# Changing a nanobody against an Mrr-like domain

The target is the restriction system protein Mrr-like N-terminal domain-containing protein from Actinomycetes bacterium.

Target sequence (possibly one domain of the protein): MTEKWPTSAELTEAFLRVLSRSGGSATVTELDLGVIEEIKLSTTLLAVKRSGNRGEIQYRLAWVRTKAKQNGLVTREADRNWKITDKGQAQVK

Starting nanobody, numbered sequentially along the chain: QVQLQESGGGLVQPGGSLRLSCAASGSISSIFLMGWYRQPPGKQREWVATIYRSGSIDYADSVKGRFAISRDNAKNTVYLQMNDLKPEDTAVYYCNALRGMPLSWGQGTQVTVSS

Backbone model:
């Protein structure tokens, strides 16, 4: 049967941990794969598509990054890397 | 995209063992995860085991303690050691891998455990 998706909060916590563990800066690919490993996302959920060629997990993680940026936890750098801010680092558990 | 080739399936008596192999195209170090699913006769495909690039491993409850997933980076191969096999383990076993989205799948190898 259909497995339960992690909540946005759970994904955000994992995202910040992965980013922090990566030295505070990482590409989207590094972050997406790192979060998938961190939460041990099942291959069943990995296979779920959102639209076109985009996976449901990619869609959810894009929203996580957008919200984290809006909340001042991360910034998007000119080198395409996402960076954790001091505020974001303070929220890593 | 990853091309996957399974091998090692066959006919075995209950209580027996088999080792499945899944060879991947290109370097396995670029593959984020690999795993096994199985499809019993007349049933939906079900998850068996996953190994992540980090070395982290997860198993379905039905195979814990009997099956072991492992990998050999030098041979670009993932293995599924199946011990204490039961008739309900009869299925086509599929290897999968994630290098990028979406998952790649092999063609499957038949495992039959005679009752």
């Amino acid at each position: 049967m259909t497995e339960k998706w992690p909540t946005s909060a759970e994904l955000t916590e994992a995202f910040l941990r992965v980013l922090s563990r990566s030295g505070g800066s990482a590409t989207v690919t590094e972050l997406d794969l790192g979060v998938i490993e961190e939460i041990k996302l099942s291959t069943t959920l990995l296979a779920v598509k959102r639209s076109g060629n985009r996976g449901e997990i990619q869609y959810r993680l894009a929203w996580v990054r957008t919200k984290a940026k809006q909340n001042g936890l991360v910034t998007r750098e000119a080198d395409r890397n996402w960076k954790i801010t001091d505020k974001g680092q303070a929220q890593v558990k | 995209q990853v091309q996957l080739q399974e091998s090692g399936g066959g006919l075995v008596q209950p209580g027996g063992s088999l080792r499945l192999s899944c060879a991947a195209s290109g370097s396995i170090s670029s593959i984020f995860l690999m795993g096994w699913y199985r499809q019993p006769p007349g049933k939906q495909r079900e998850w068996v085991a996953t190994i992540y690039r980090s070395g982290s491993i997860d198993y379905a409850d039905s195979v814990k303690g009997r099956f072991a997933i492992s990998r050999d980076n030098a041979k670009n191969t993932v293995y599924l050691q199946m011990n204490d096999l039961k008739p309900e383990d009869t299925a086509v076993y599929y290897c999968n891998a994630l290098r990028g989205m979406p998952l790649s799948w092999g063609q499957g190898t038949q495992v039959t455990v005679s009752s």

Every structure here, and every gain, loss or tie, is computed rather than measured.

## L103V

What happens when the binder's CDR3 residue Leu103 shrinks to valine?

Result: Predicted binding is about the same, so the starting design remains the incumbent. Leu103 rests against target Thr43, whereas Val103 finds no lasting partner and the nanobody sits differently.

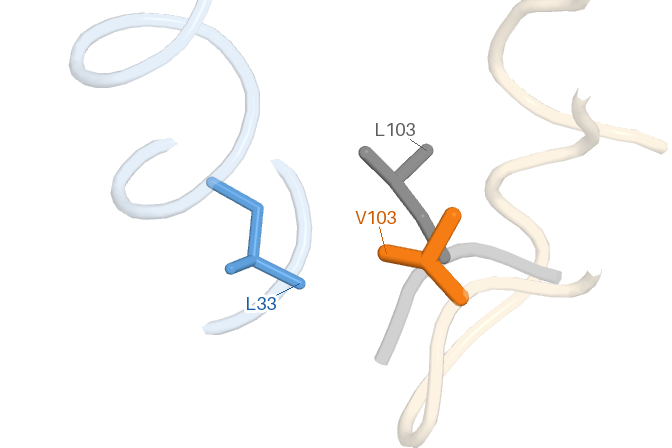
L103V near target Leu33, with the old binder overlaid on the new pose, the old side chain gray, the new one orange and target residues blue. Dashes in these pictures mark polar contacts in a single prediction; the text goes by what most predictions agree on, which may be fewer bonds.

## M101Y

How does tyrosine compare with Met101 in CDR3?

Result: The two are level by the score, and the incumbent stays. Methionine lies against target Ile36, Leu46 and Gln58. The tyrosine candidate cannot be placed reliably, so its contacts are unknown.

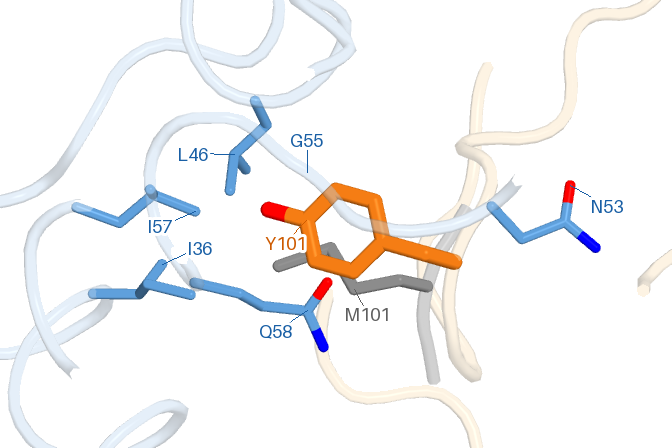
M101Y with target Ile36, Leu46, Ile57 and Gln58.

## L33Y and Y52S

What if CDR1 gains a tyrosine at 33 while CDR2 trades Tyr52 for serine?

Result: The modelled interaction gets weaker, and both changes are dropped. In the incumbent, binder Leu33 touches target Thr43, while Tyr52 meets target Lys40 and hydrogen-bonds to the Leu41 backbone. The new pose is uncertain, and either change could be responsible.

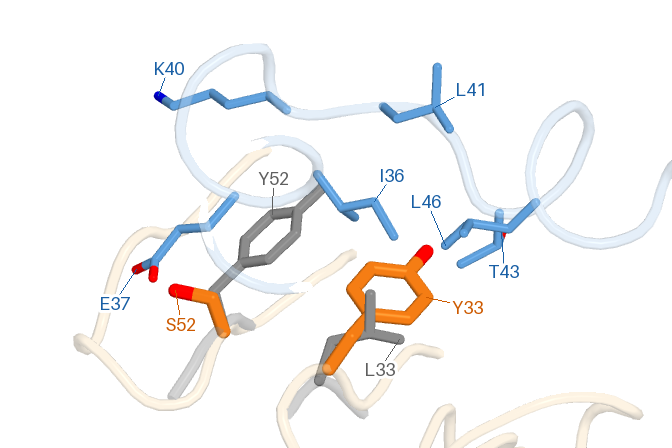
L33Y and Y52S laid onto the earlier pose, with target Lys40, Leu41 and Thr43.

## D58E

Does lengthening the acidic side chain of CDR2's Asp58 matter?

Result: The candidate is about as likely to bind, by the model, and is not kept. Asp58 only grazes target Lys40. Glutamate preserves the negative charge, but its position is too uncertain to interpret.

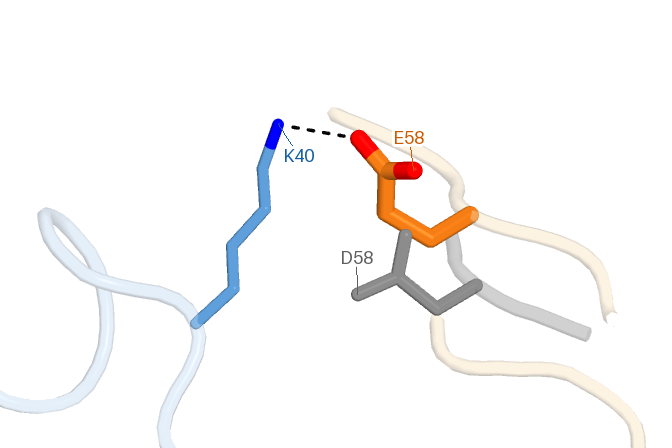
D58E with target Lys40.

## L98Y

What does an aromatic ring do in place of CDR3's Leu98?

Result: This is a better predicted binder and becomes the incumbent. Leucine touches target Leu33 and Leu46; tyrosine keeps Leu46 as the pose shifts. Binder Asp58 now leans on target Lys40, and Met101 on target Ala47 and Lys49. Binder Tyr37 gives up hydrogen bonding to target Thr44, and Tyr52 leaves Lys40. The gain may come from this reseating as much as from the ring itself.

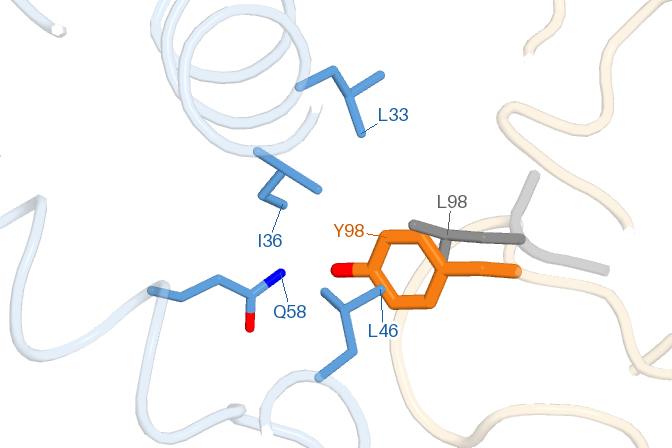
L98Y with target Leu33, Ile36, Leu46 and Gln58.

## N96D

What follows when Asn96, at the base of CDR3, becomes aspartate?

Result: The candidate is far inferior by the score and is discarded. Asn96 only brushes target Thr43, and the aspartate version has no dependable pose. Aspartate is similar in shape but charged and unable to donate a side-chain hydrogen bond, which may be costly at an interface.

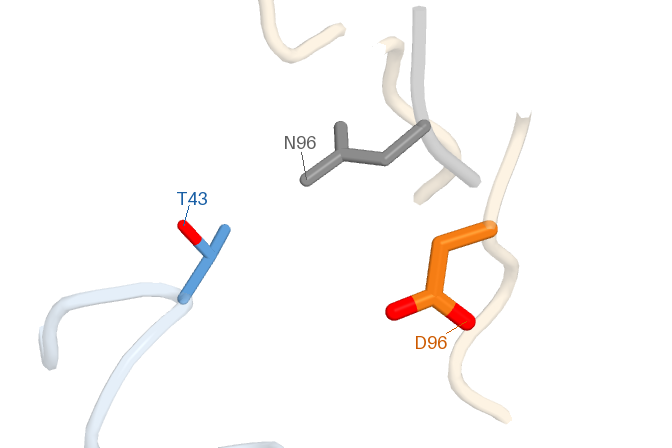
N96D with target Thr43.

## M101L

How does leucine fare at CDR3 position 101?

Result: The modelled interaction gets stronger, and M101L is carried forward. Leucine touches target Ala47 and Lys49 just as methionine does, while binder Leu103 loses target Leu46. These contacts do not explain the gain, though a less flexible side chain may cost less to hold in place.

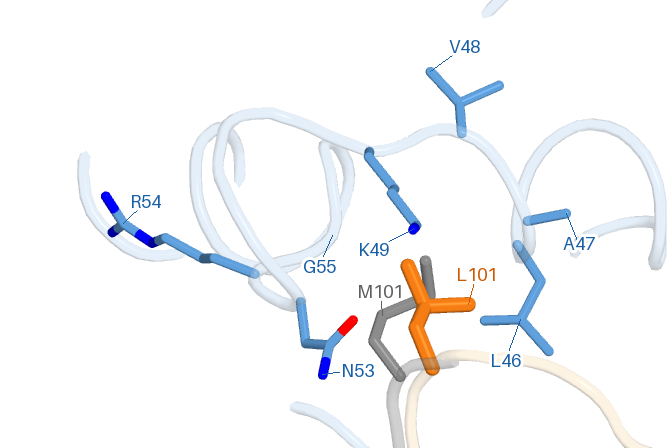
M101L with target Leu46, Ala47 and Lys49.

## S54N

What happens when CDR2's Ser54 grows into asparagine?

Result: The candidate is expected to be a weaker binder, so serine stays. Ser54 hydrogen-bonds to target Glu37, whereas Asn54 lies against it and bonds through the backbone. Binder Tyr37 moves its hydrogen bonding from target Thr43 to Thr44, and Trp105 loses Thr43. The small hydroxyl probably suits Glu37 better.

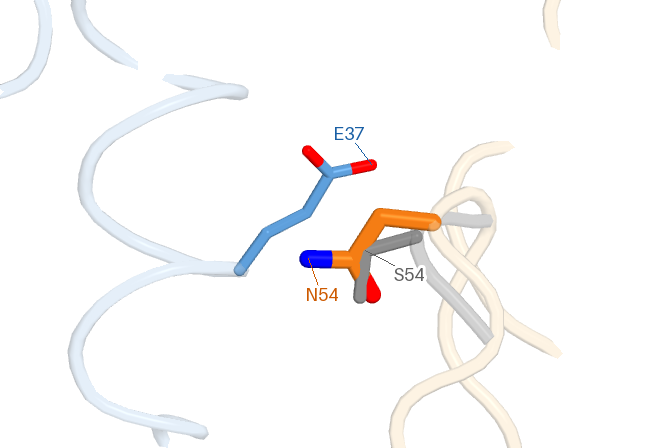
S54N with target Glu37, the old binder overlaid on the new pose.

## L103V with Tyr98 and Leu101

What does valine at 103 do in the altered CDR3?

Result: This time it is superior by the score and joins the incumbent. Leucine touches target Thr43 and Ala47; valine adds Leu46. Binder Asn96 settles against Thr43 and Trp47 reaches target Met1, although binder Tyr37 loses a hydrogen bond to Thr43. The shorter side chain may let the loop sit closer to this helix. The same change was neutral at the start, so its value depends on its surroundings.

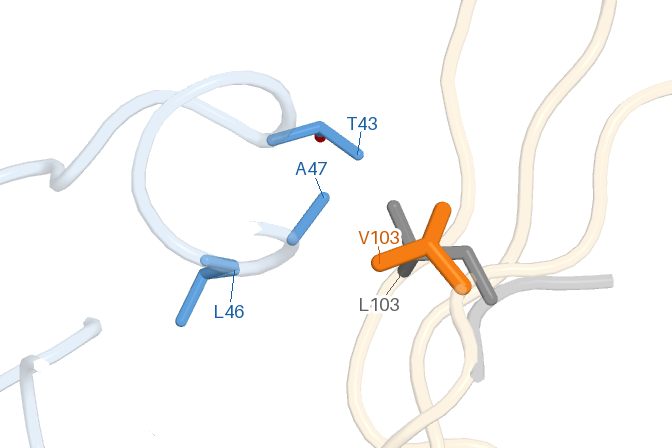
L103V with target Thr43, Leu46 and Ala47.

## P102N

What if asparagine replaces Pro102 in CDR3?

Result: The candidate is much less likely to bind, by the model, and is set aside. Neither residue holds a steady contact with the target, but the pose moves and binder Asp58 loses its salt bridge to target Lys40. Proline restricts the backbone and may be shaping this version of the loop.

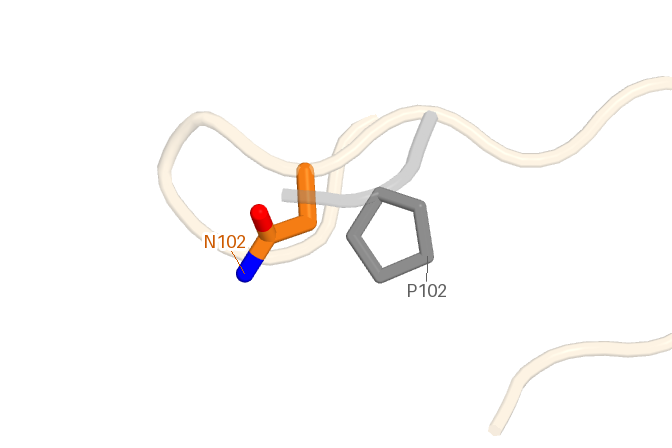
P102N, with the old binder overlaid on the new pose and no target residue close enough to draw.

## R99K, L101F and P102N

How does CDR3 respond to lysine at 99, phenylalanine at 101 and asparagine at 102 together?

Result: The combination is expected to be a stronger binder, and all three changes are kept. Position 99 has no steady contact before or after. Leu101 touches target Ala47, Lys49 and Gly55; Phe101 instead meets target Asp32, Leu33 and Gln58, and its backbone hydrogen-bonds to Lys49. Asn102 also bonds to Lys49, while binder Tyr98 loses its bond to Gln58.

No single change can take the credit. Since P102N fared so badly alone, its new neighbours probably favor a different loop arrangement.

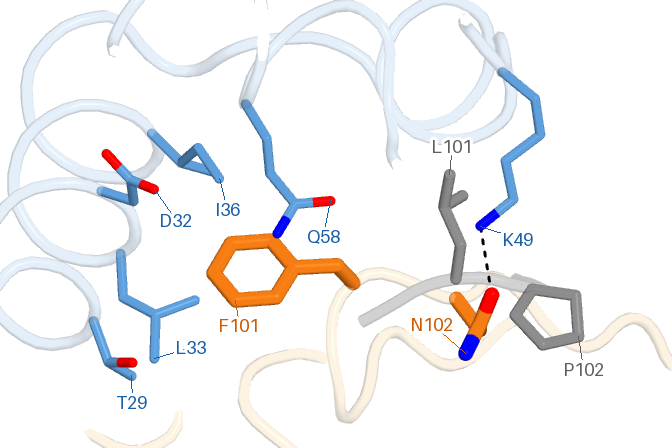
L101F and P102N with target Asp32, Leu33, Lys49 and Gln58, the old binder overlaid on the new pose.

## S30N

Does asparagine in place of CDR1's Ser30 make a difference?

Result: The modelled interaction is essentially unchanged, and the incumbent stands. Neither side chain engages the target consistently, which likely explains the tie.

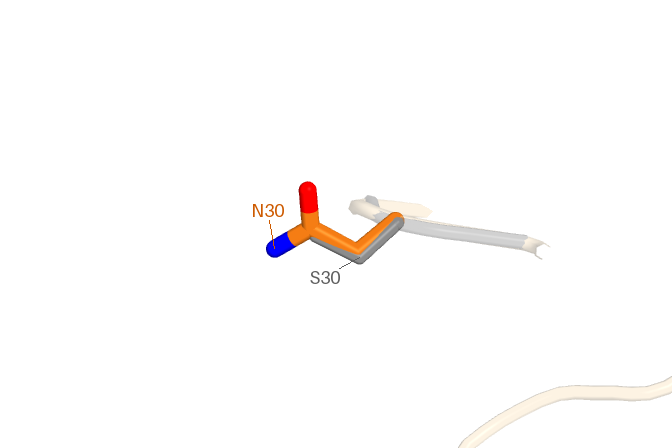
S30N, with no target residue near enough to show.

## F32M

How does methionine compare with the ring of Phe32 in CDR1?

Result: It makes a far poorer predicted binder and is rejected. Phe32 covers target Leu33, Ile36 and Glu37 along a helix, while methionine misses Glu37. The salt bridge from binder Asp58 to target Lys40 also goes, as do Asn96's hydrogen bond to target Thr43 and Tyr98's contact with Ile36. The broad, rigid ring seems to steady the wider interface.

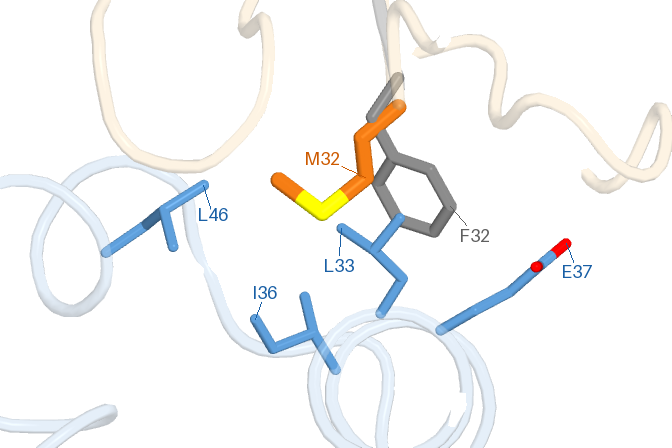
F32M with target Leu33, Ile36 and Glu37.

## Y52R and F101L

What about arginine for Tyr52 in CDR2, with leucine back at CDR3 position 101?

Result: Predicted binding gets much weaker, and neither change is kept. Tyr52 lies against target Glu37, and Phe101 against target Asp32, Leu33 and Gln58. Arginine could in principle pair with Glu37, but the candidate has no reliable pose. Both rings go at once, so their effects cannot be separated.

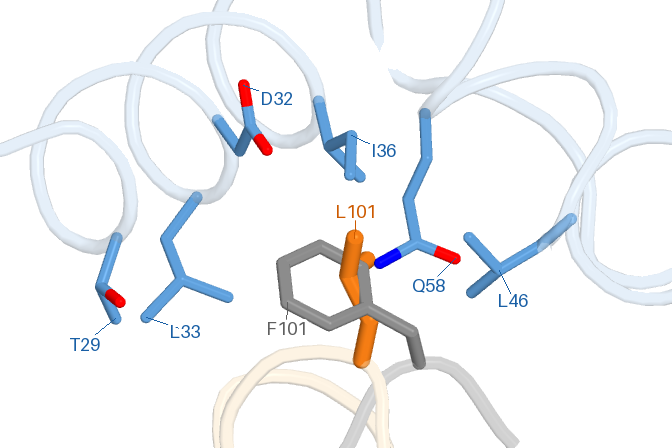
F101L with target Asp32, Leu33 and Gln58.

## S56N and G100N

What do asparagines do at CDR2 position 56 and CDR3 position 100?

Result: The candidate is more likely to bind, by the model, and takes over as incumbent. Ser56 hardly reaches target Glu37, whereas the longer Asn56 hydrogen-bonds to it. Position 100 makes no lasting contact either way. The new bond is a plausible cause, but replacing a flexible glycine could also matter.

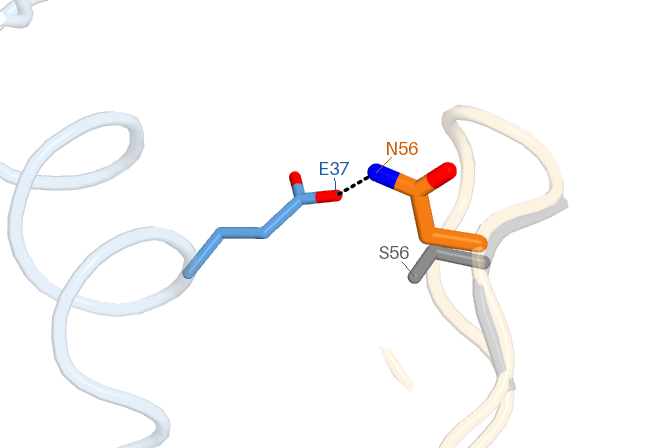
S56N with target Glu37.

## F32T and F101L

What happens with threonine at CDR1 position 32 and leucine at CDR3 position 101?

Result: By the score this pair is greatly inferior, so both phenylalanines stay. Thr32 keeps target Leu33 but loses Ile36 and Glu37. Leu101 keeps target Gln58 but loses Thr29, Asp32, Leu33 and the backbone bond to Lys49. Both smaller side chains cover less of the helix, though their shares of the loss are unknown.

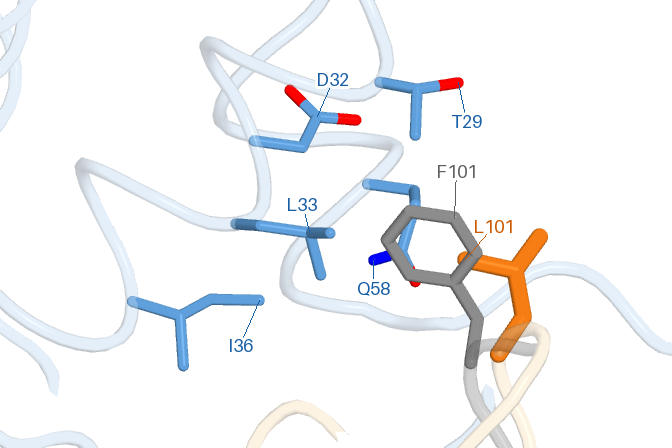
F101L with target Thr29, Asp32, Leu33 and Gln58.

## Y98W

How does the larger tryptophan fare in place of CDR3's Tyr98?

Result: The candidate is expected to be a much weaker binder and is dropped. Tryptophan retains tyrosine's contacts with target Ile36 and Leu46, adding Leu33 and a hydrogen bond to the Leu46 backbone. However, binder Phe32 loses target Glu37, and Phe101 loses target Thr29 and Asp32. The extra bulk apparently displaces the neighbouring rings.

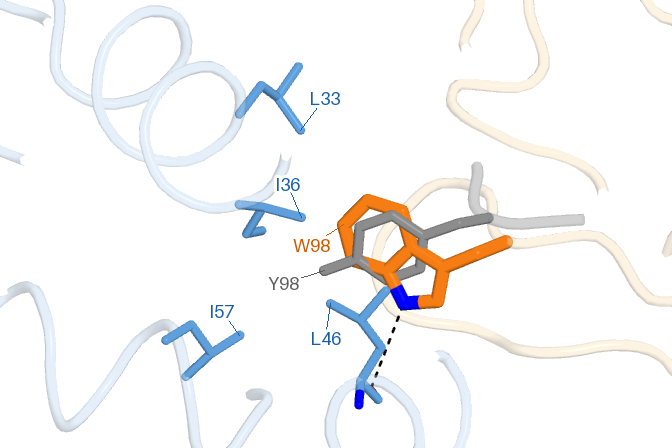
Y98W with target Leu33, Ile36 and Leu46.

## N102Y

What does tyrosine do in place of Asn102 in CDR3?

Result: Predicted binding holds roughly steady, and asparagine stays. Asn102 hydrogen-bonds to target Lys49, which tyrosine only skims. That bond therefore looks dispensable.

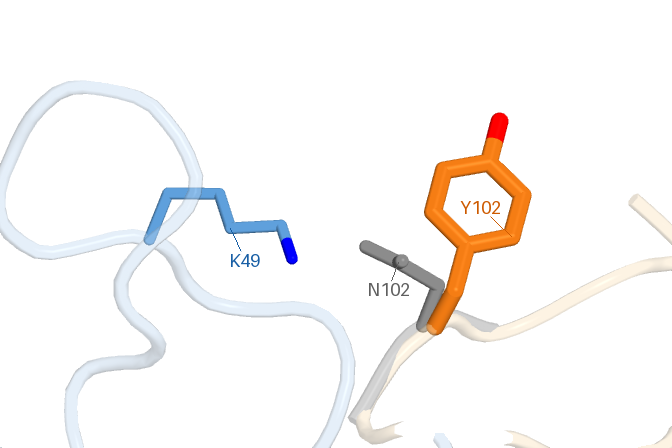
N102Y with target Lys49.

## V103L

What if CDR3 position 103 returns to leucine?

Result: The reversal gives a poorer predicted binder, so valine remains. Both residues touch target Thr43, Leu46 and Ala47, but with leucine, binder Asn96 no longer rests against Thr43. This mirrors the earlier gain from valine and again suggests that a compact side chain lets this loop sit closer.

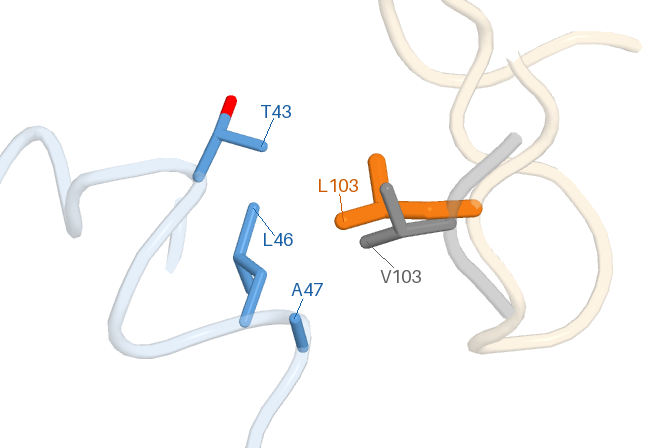
V103L with target Thr43, Leu46 and Ala47.

## The overall best design

The best design carries S56N, L98Y, R99K, G100N, M101F, P102N and L103V. It is a far better predicted binder than the start, with a confidently modelled interface.

Final sequence: QVQLQESGGGLVQPGGSLRLSCAASGSISSIFLMGWYRQPPGKQREWVATIYRSGNIDYADSVKGRFAISRDNAKNTVYLQMNDLKPEDTAVYYCNAYKNFNVSWGQGTQVTVSS

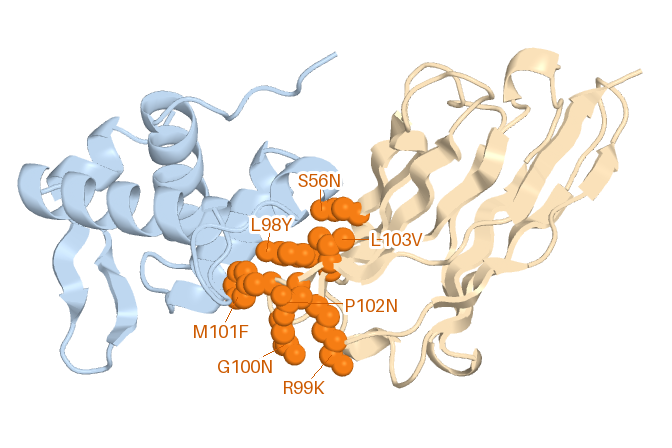
The whole final complex, with the target pale blue, the binder pale orange and side chains that differ from the start as orange spheres.

## What this target wants

The predictions favor aromatic side chains over the target's helical surface: binder Phe32 against Leu33, Ile36 and Glu37, Tyr98 against Ile36 and Leu46, and Phe101 against Thr29, Asp32, Leu33 and Gln58. The evidence for Phe101 comes only from combined changes. Beside these rings, a compact valine at 103 suits target Thr43, Leu46 and Ala47.

Polar partners complete the modelled interface. Target Glu37 takes hydrogen bonds from binder Ser54 and Asn56, with Tyr52 alongside, and target Lys40 pairs with binder Asp58. Target Thr43 is held by binder Asn96 and the framework residues Tyr37 and Trp105. Target Lys49 bonds to the backbone of binder Phe101.

The predictions argue against losing the ring at binder position 32, and against tryptophan at 98, aspartate at 96, asparagine at 54 or a return to leucine at 103. Position 30 tolerates asparagine, and 102 tolerates tyrosine in the final loop. Changes in CDR3 are best judged together, since the effects at 102 and 103 depend on the rest of that loop.